The target is a DUF465 domain-containing protein: MTTVRTLAAVGDPMQGPTAADLDATEREMPVILAERDLLDAEIAVLDRAPTEVDEQRLRRARRRLLAARRDLANRTTEAVPEVGA

The starting minibinder is: SQIARLLRKAANILAKSGSPQAEEWLEYYYRMLMELAKDRPEARRELEEAYEEGRRRIEEARQ

In silico complex, binder last:
């Protein structure tokens, strides 16, 4: 398929898969998107020394990923586990 | 080797996602990372290995 047209339409250096492209379950989607965002931020700084803006992007992405993982874990715990007893 | 590590992360994300286009997106990341690694033979070799591993992982996740 033609997934290669990414950089011409956007001013950003790169554009990874969208949520629709990832096709994850609604429950897991926030974690997968956060993982993708962190990955993209890490790739963006591979070819140069990170600027302060780059470092802020990395910190923000890491915090969002941790928060998304906590939210998923909390939702799993809130749903009364029928099996875990 | 950091470049190859990031491709392995991409493969893991794509395998977990279940996307029917996971291989195409892995190739997207591979080509992008290869641009950064092409002047470093050891990094290029590691990236090629990570790409093959990633494709296998994605295929196994579908099975």
């Amino acid at each position: 398929m033609t997934t290669v047209r990414t950089l011409a339409a956007v001013g950003d250096p790169m554009q990874g898969p969208t949520a629709a492209d990832l096709d994850a379950t609604e429950r897991e989607m926030p974690v997968i998107l956060a993982e993708r965002d962190l990955l993209d931020a890490e790739i963006a700084v591979l070819d140069r020394a990170p600027t302060e803006v780059d470092e802020q992007r990395l910190r923000r992405a890491r915090r969002r990923l941790l928060a998304a993982r906590r939210d998923l874990a909390n939702r799993t715990t809130e749903a009364v586990p029928e099996v875990g007893a | 080797s950091q470049i190859a590590r990031l491709l392995r992360k991409a493969a893991n994300i794509l395998a977990k996602s279940g996307s029917p286009q996971a291989e195409e997106w892995l190739e997207y990341y591979y080509r992008m990372l290869m641009e950064l690694a092409k002047d470093r033979p050891e990094a290029r070799r590691e990236l090629e290995e990570a790409y093959e591993e990633g494709r296998r992982r994605i295929e196994e996740a579908r099975q």

All complexes here are computer models, so every structure and binding outcome is a prediction rather than a measurement.

## Variant 1

Problem: Is predicted binding enhanced by E24D with L33K?

Solution: No, it is greatly diminished relative to the starting design, which remains the parent (the best design so far). On binder helix 2, L33 rests against target I43, while binder E24 has no steady partner. The variant cannot be placed reliably. A charge beside nonpolar I43 is the likelier cause, though neither substitution is tested alone.

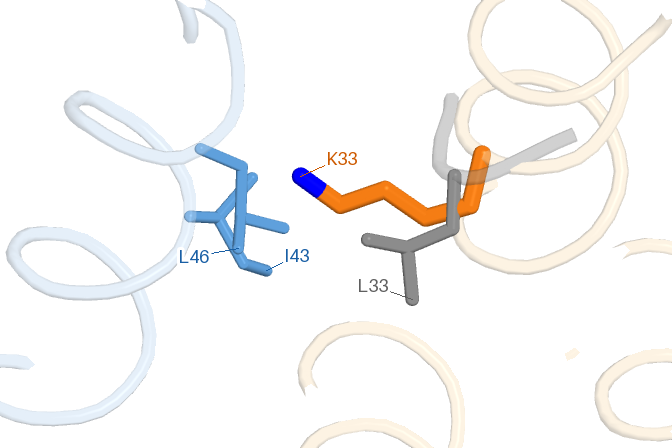
L33K overlaid on the parent's pose, with the old side chain gray, the new one orange, and target I43 and L46 blue. In every panel, a dashed line is a polar contact in that particular model; the description keeps to bonds found in a majority of the models.

## Variant 2

Problem: Does A10L make the modeled binder stickier?

Solution: No, it is predicted to be far less sticky. A10, on binder helix 1, only grazes target L39, and leucine leaves the binding arrangement uncertain. That light contact may mark a tight space with no room for a larger side chain.

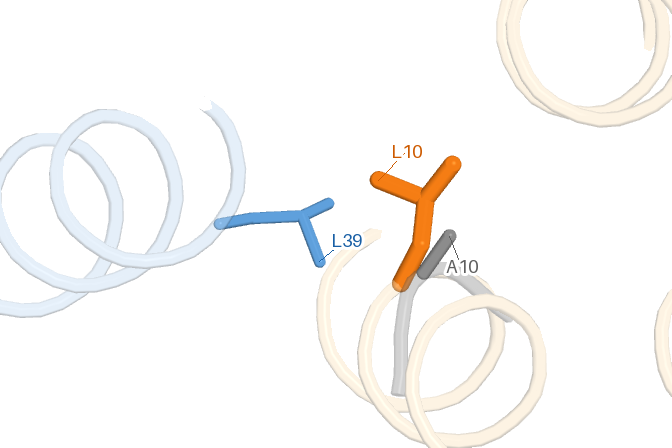
A10L beside target L39.

## Variant 3

Problem: If Y29F were the only difference from the parent, would predicted binding remain the same?

Solution: No, it would be expected to drop sharply. Y29, on binder helix 2, lies against target P17, L39 and I43 and hydrogen-bonds to D40. Phenylalanine lacks only the hydroxyl, yet no convincing complex emerges, which suggests that the bond to D40 matters.

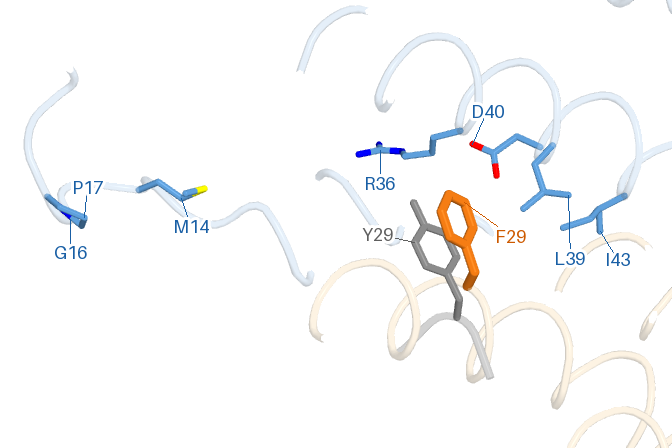
Y29F among target residues including P17, L39, D40 and I43.

## Variant 4

Problem: Does L6F damage the interface?

Solution: Yes, predicted binding suffers badly. L6, on binder helix 1, nestles among target L39, E42, I43 and L46. With phenylalanine, the binder's placement is unreliable, perhaps because a rigid ring fits poorly into a site that suits leucine.

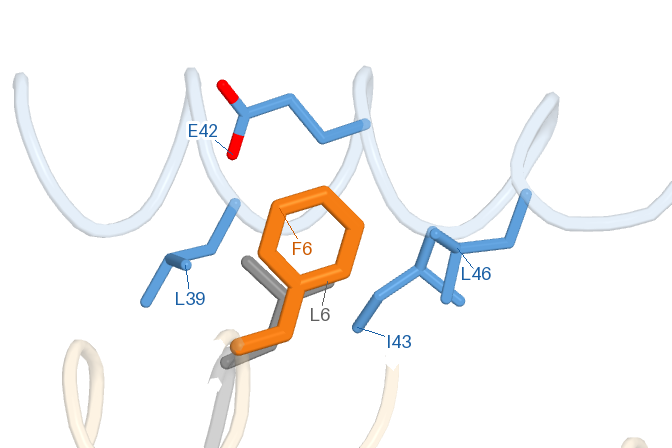
L6F with target L39, E42, I43 and L46.

## Variant 5

Problem: Is predicted binding enhanced by Y29K?

Solution: No, it is diminished in the model. Lysine forms a salt bridge with target D40 but gives up tyrosine's packing against P17, L39 and I43. The binder shifts, and its S17 and S19 lose their hydrogen bonds to the target backbone at L22 and D21. Together with Y29F, this suggests that the site needs both a ring and a polar tip.

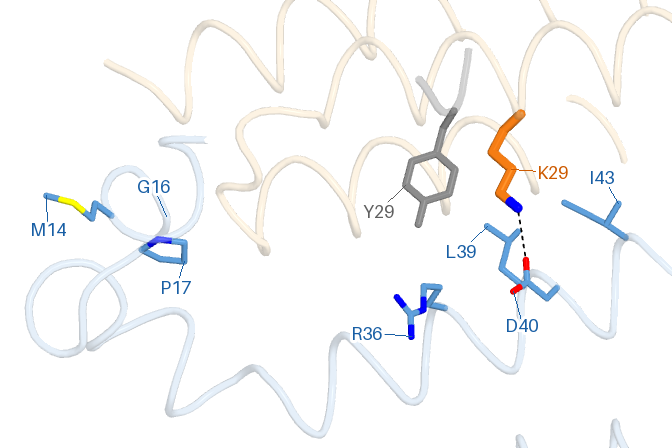
Y29K near target residues including P17, L39, D40 and I43.

## Variant 6

Problem: Do I13A and M32L together make the modeled binder stickier?

Solution: No, it is expected to be much less sticky. In the parent, I13 on helix 1 covers target E35 and L39, and M32 on helix 2 meets target M14 and I43. The variant yields no trustworthy arrangement. Alanine plausibly removes useful nonpolar surface, but the two effects cannot be separated.

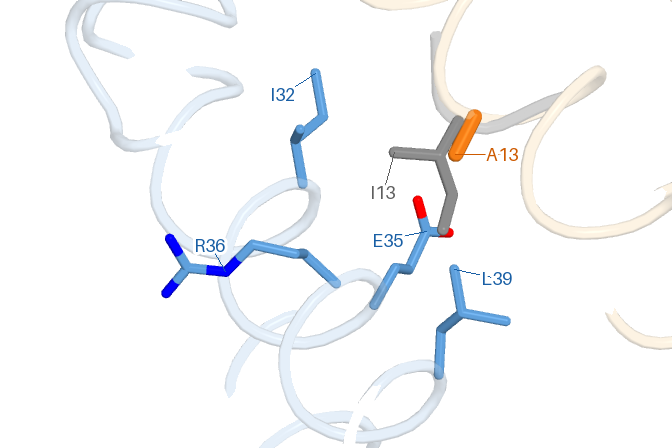
I13A overlaid on the parent's pose, with target I32, E35, R36 and L39.

## Variant 7

Problem: If L6F and K16Y were the only differences from the parent, would predicted binding remain the same?

Solution: No, computed binding would fall steeply. Tyrosine cannot reproduce the salt bridge from binder K16, on helix 1, to target E35, and the variant's placement is uncertain. Since L6F is already very harmful alone, this says little about K16Y.

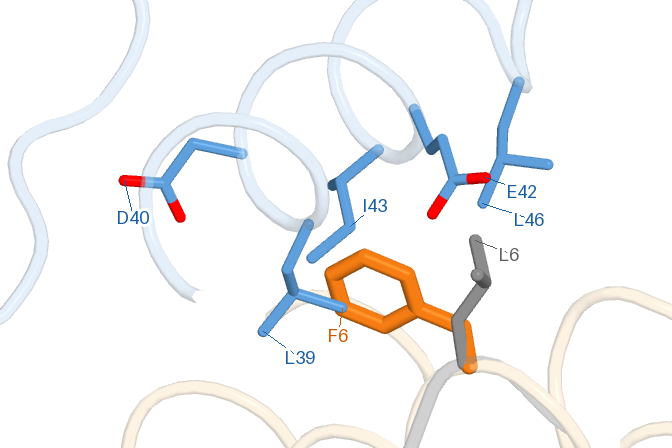
L6F superimposed on the parent's pose, with target L39, D40, E42, I43 and L46.

## Variant 8

Problem: Can you tell whether I3A damages the interface?

Solution: It does not: predicted binding benefits, and this variant becomes the parent. Near the start of binder helix 1, both isoleucine and alanine merely brush target L46, so the contacts do not explain the gain.

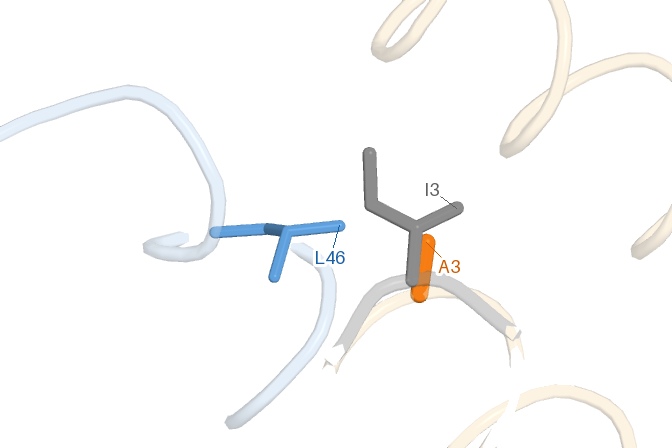
I3A beside target L46.

## Variant 9

Problem: Is predicted binding enhanced by L33E?

Solution: No, modeled binding is greatly diminished. Glutamate replaces the leucine lying against target I43, and no dependable complex results. As the variant containing L33K also fares badly, this nonpolar spot probably tolerates neither charge.

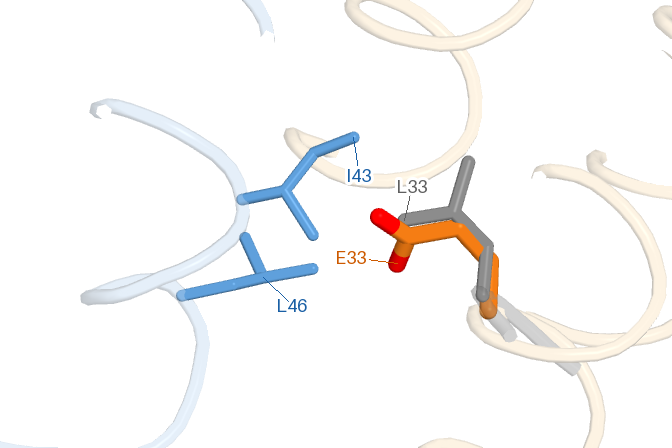
L33E overlaid on the parent's pose, near target I43 and L46.

## Variant 10

Problem: Does A3L make the modeled binder stickier?

Solution: No, it is predicted to be far less sticky. Binder A3 only skims target L46, yet leucine leaves the binder without a reliable position. Alanine outperforms both isoleucine and leucine, so small size seems preferable, for reasons the contacts leave open.

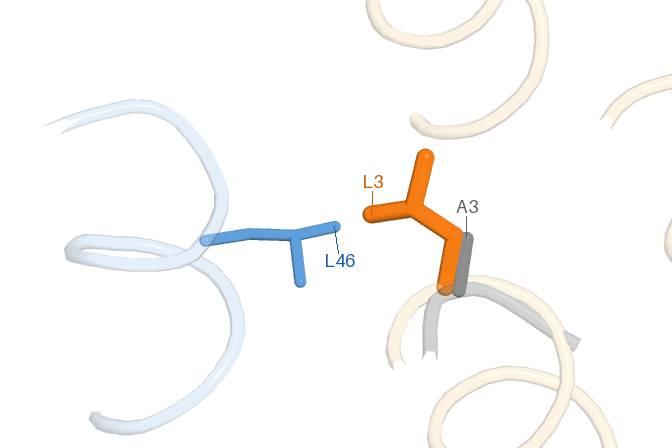
A3L superimposed on the parent's pose, beside target L46.

## Variant 11

Problem: If L36K were the only difference from the parent, would predicted binding remain the same?

Solution: No, it would be expected to increase, and L36K joins I3A in the parent. On binder helix 2, leucine touches target L46 and D47. Lysine keeps both contacts, reaches target I43 and adds a salt bridge to D47. Its carbon chain probably stands in for leucine while its charged tip complements the acid.

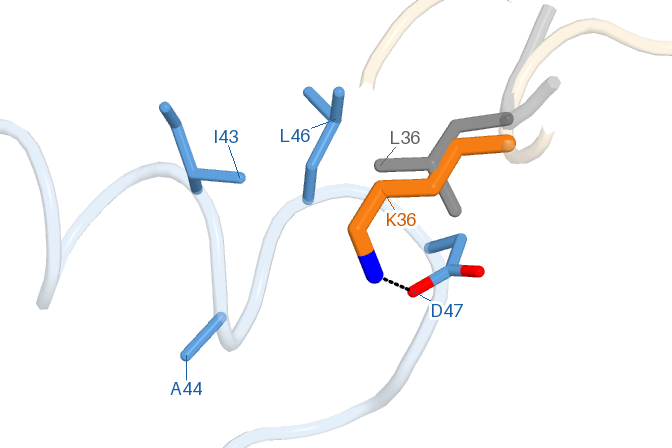
L36K with target I43, A44, L46 and D47.

## Variant 12

Problem: Do K9M and M32Q together damage the interface?

Solution: No, predicted binding benefits, and both enter the parent. On binder helix 1, position 9 trades a salt bridge with target E42 for packing against E35, L38 and L39. Binder Q32 only grazes target I43, where methionine sits more snugly, and binder S19 gains a backbone-to-backbone hydrogen bond with target L22. Flexible, nonpolar M9 plausibly suits the two leucines it meets, but neither substitution can be credited alone.

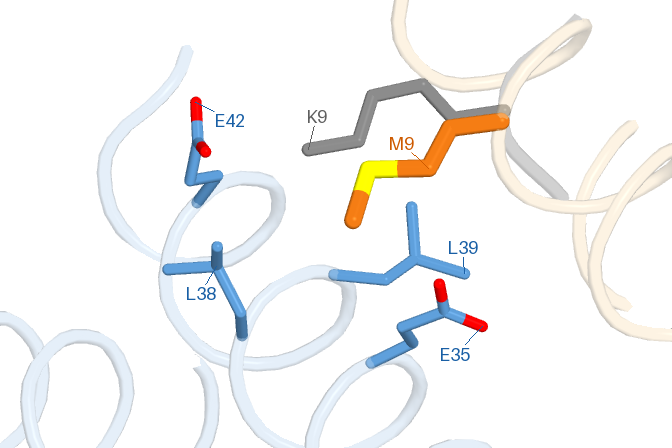
K9M with target E35, L38, L39 and E42.

## Variant 13

Problem: Is predicted binding enhanced by L33F?

Solution: No, it is diminished in the model. Phenylalanine keeps the contact with target I43 and adds M14 and L46, while binder Y29 and Q32 also pick up target M14. However, Y29 loses its hydrogen bond to target D40, and binder K36 leaves target I43. The ring apparently gains its contacts at the expense of more valuable ones.

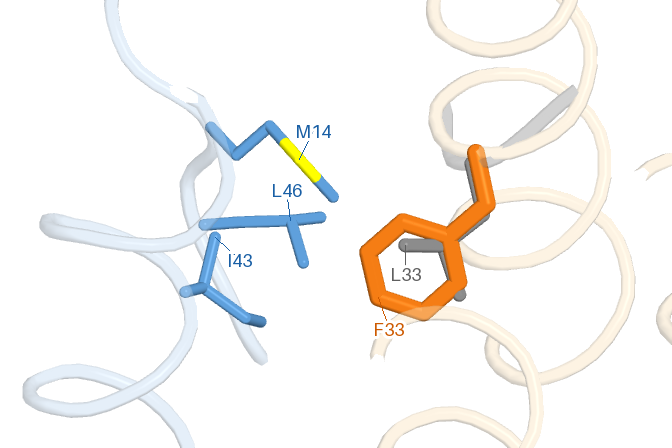
L33F with target M14, I43 and L46, the parent overlaid on the variant's pose.

## Variant 14

Problem: Does K16A make the modeled binder stickier?

Solution: No, it is predicted to be about equally sticky, and the parent keeps K16. Lysine lies against target I32 and pairs with E35, whereas alanine just brushes target E28 and I32. This salt bridge seems to contribute little overall.

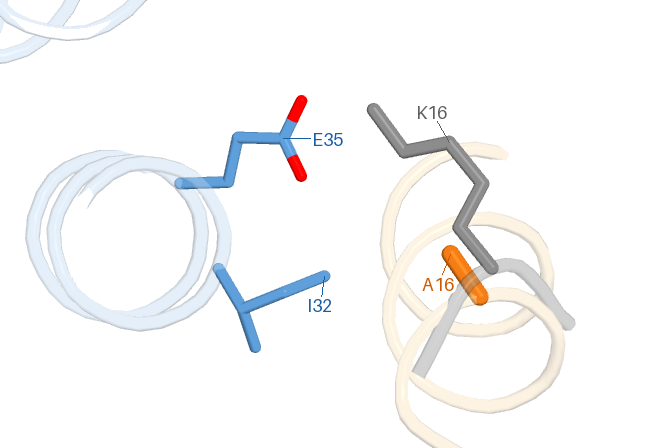
K16A near target I32 and E35.

## Variant 15

Problem: If A10M were the only difference from the parent, would predicted binding remain the same?

Solution: No, computed binding would decrease greatly. Methionine engages target L39 more fully than alanine does, but binder M9 loses target E35 and L38, and binder R5 loses a salt bridge with target E42. As with A10L, crowding is a likely explanation.

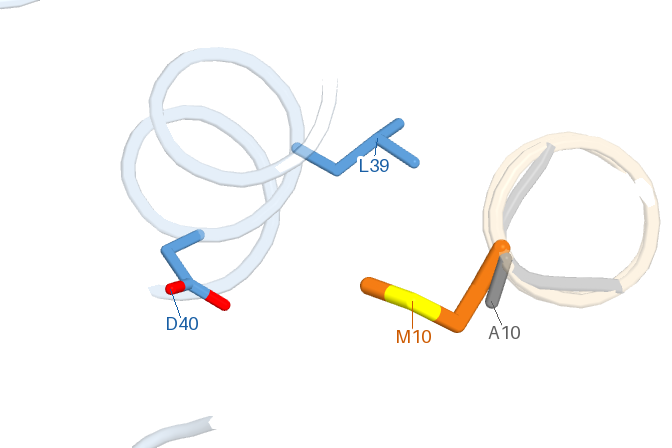
A10M beside target L39 and D40.

## Variant 16

Problem: Can you tell whether Q2R with A10S damages the interface?

Solution: Predicted binding holds, and the parent is unchanged. At the start of binder helix 1, arginine retains glutamine's contact with target L46 but not its hydrogen bond to E42. Binder S10 skims target L39 just as alanine does, consistent with room for a small residue.

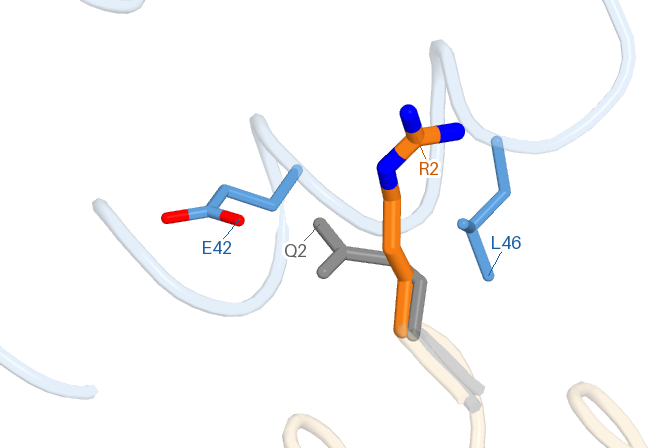
Q2R near target E42 and L46.

## Variant 17

Problem: Is predicted binding enhanced by M9F with S17Q?

Solution: No, modeled binding is diminished. Binder F9 keeps methionine's partners, target E35, L38 and L39. Further along helix 1, Q17 gives up serine's packing and backbone hydrogen bond with target L22, instead touching target I32 and bonding to R36. The binder shifts, bringing its A10 against target L39 and its I13 against target R36, while its loop residue S19 lets go of target D21 and L22. Losing these backbone bonds may explain the decline, though neither substitution is isolated.

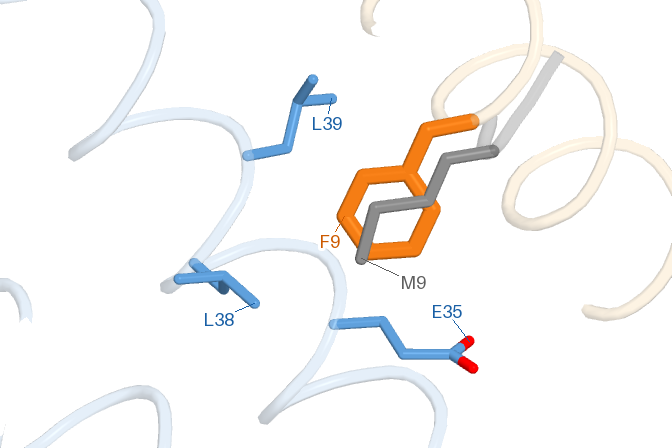
M9F with target E35, L38 and L39.

## The resulting design

The best design carries I3A, K9M, M32Q and L36K, has a confidently modeled interface, and is predicted to bind far better than the start: SQAARLLRMAANILAKSGSPQAEEWLEYYYRQLMEKAKDRPEARRELEEAYEEGRRRIEEARQ

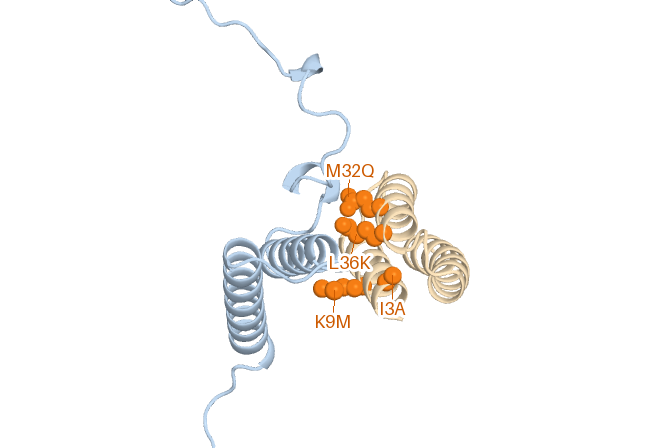
The whole complex, with the target pale blue, the binder pale orange and the substituted side chains as orange spheres.

The predictions favor a well-fitted nonpolar core over target L38, L39, I43 and L46, supplied by binder L6, M9, I13 and L33. Binder Y29 offers both a ring for packing and a hydroxyl for target D40, and binder K36 combines packing with a positive charge for target D47. Binder S17, S19, W25 and Y28 hold the target stretch from M14 to L22 through backbone hydrogen bonds and packing, although their individual roles are untested. Binder positions 2 and 16 appear more forgiving.

On the binder, the predictions also favor keeping positions 3 and 10 small, avoiding phenylalanine at 6 and 33, keeping charge away from 33, and avoiding new contacts that cost the hydrogen bonds to target D40, D21 or L22.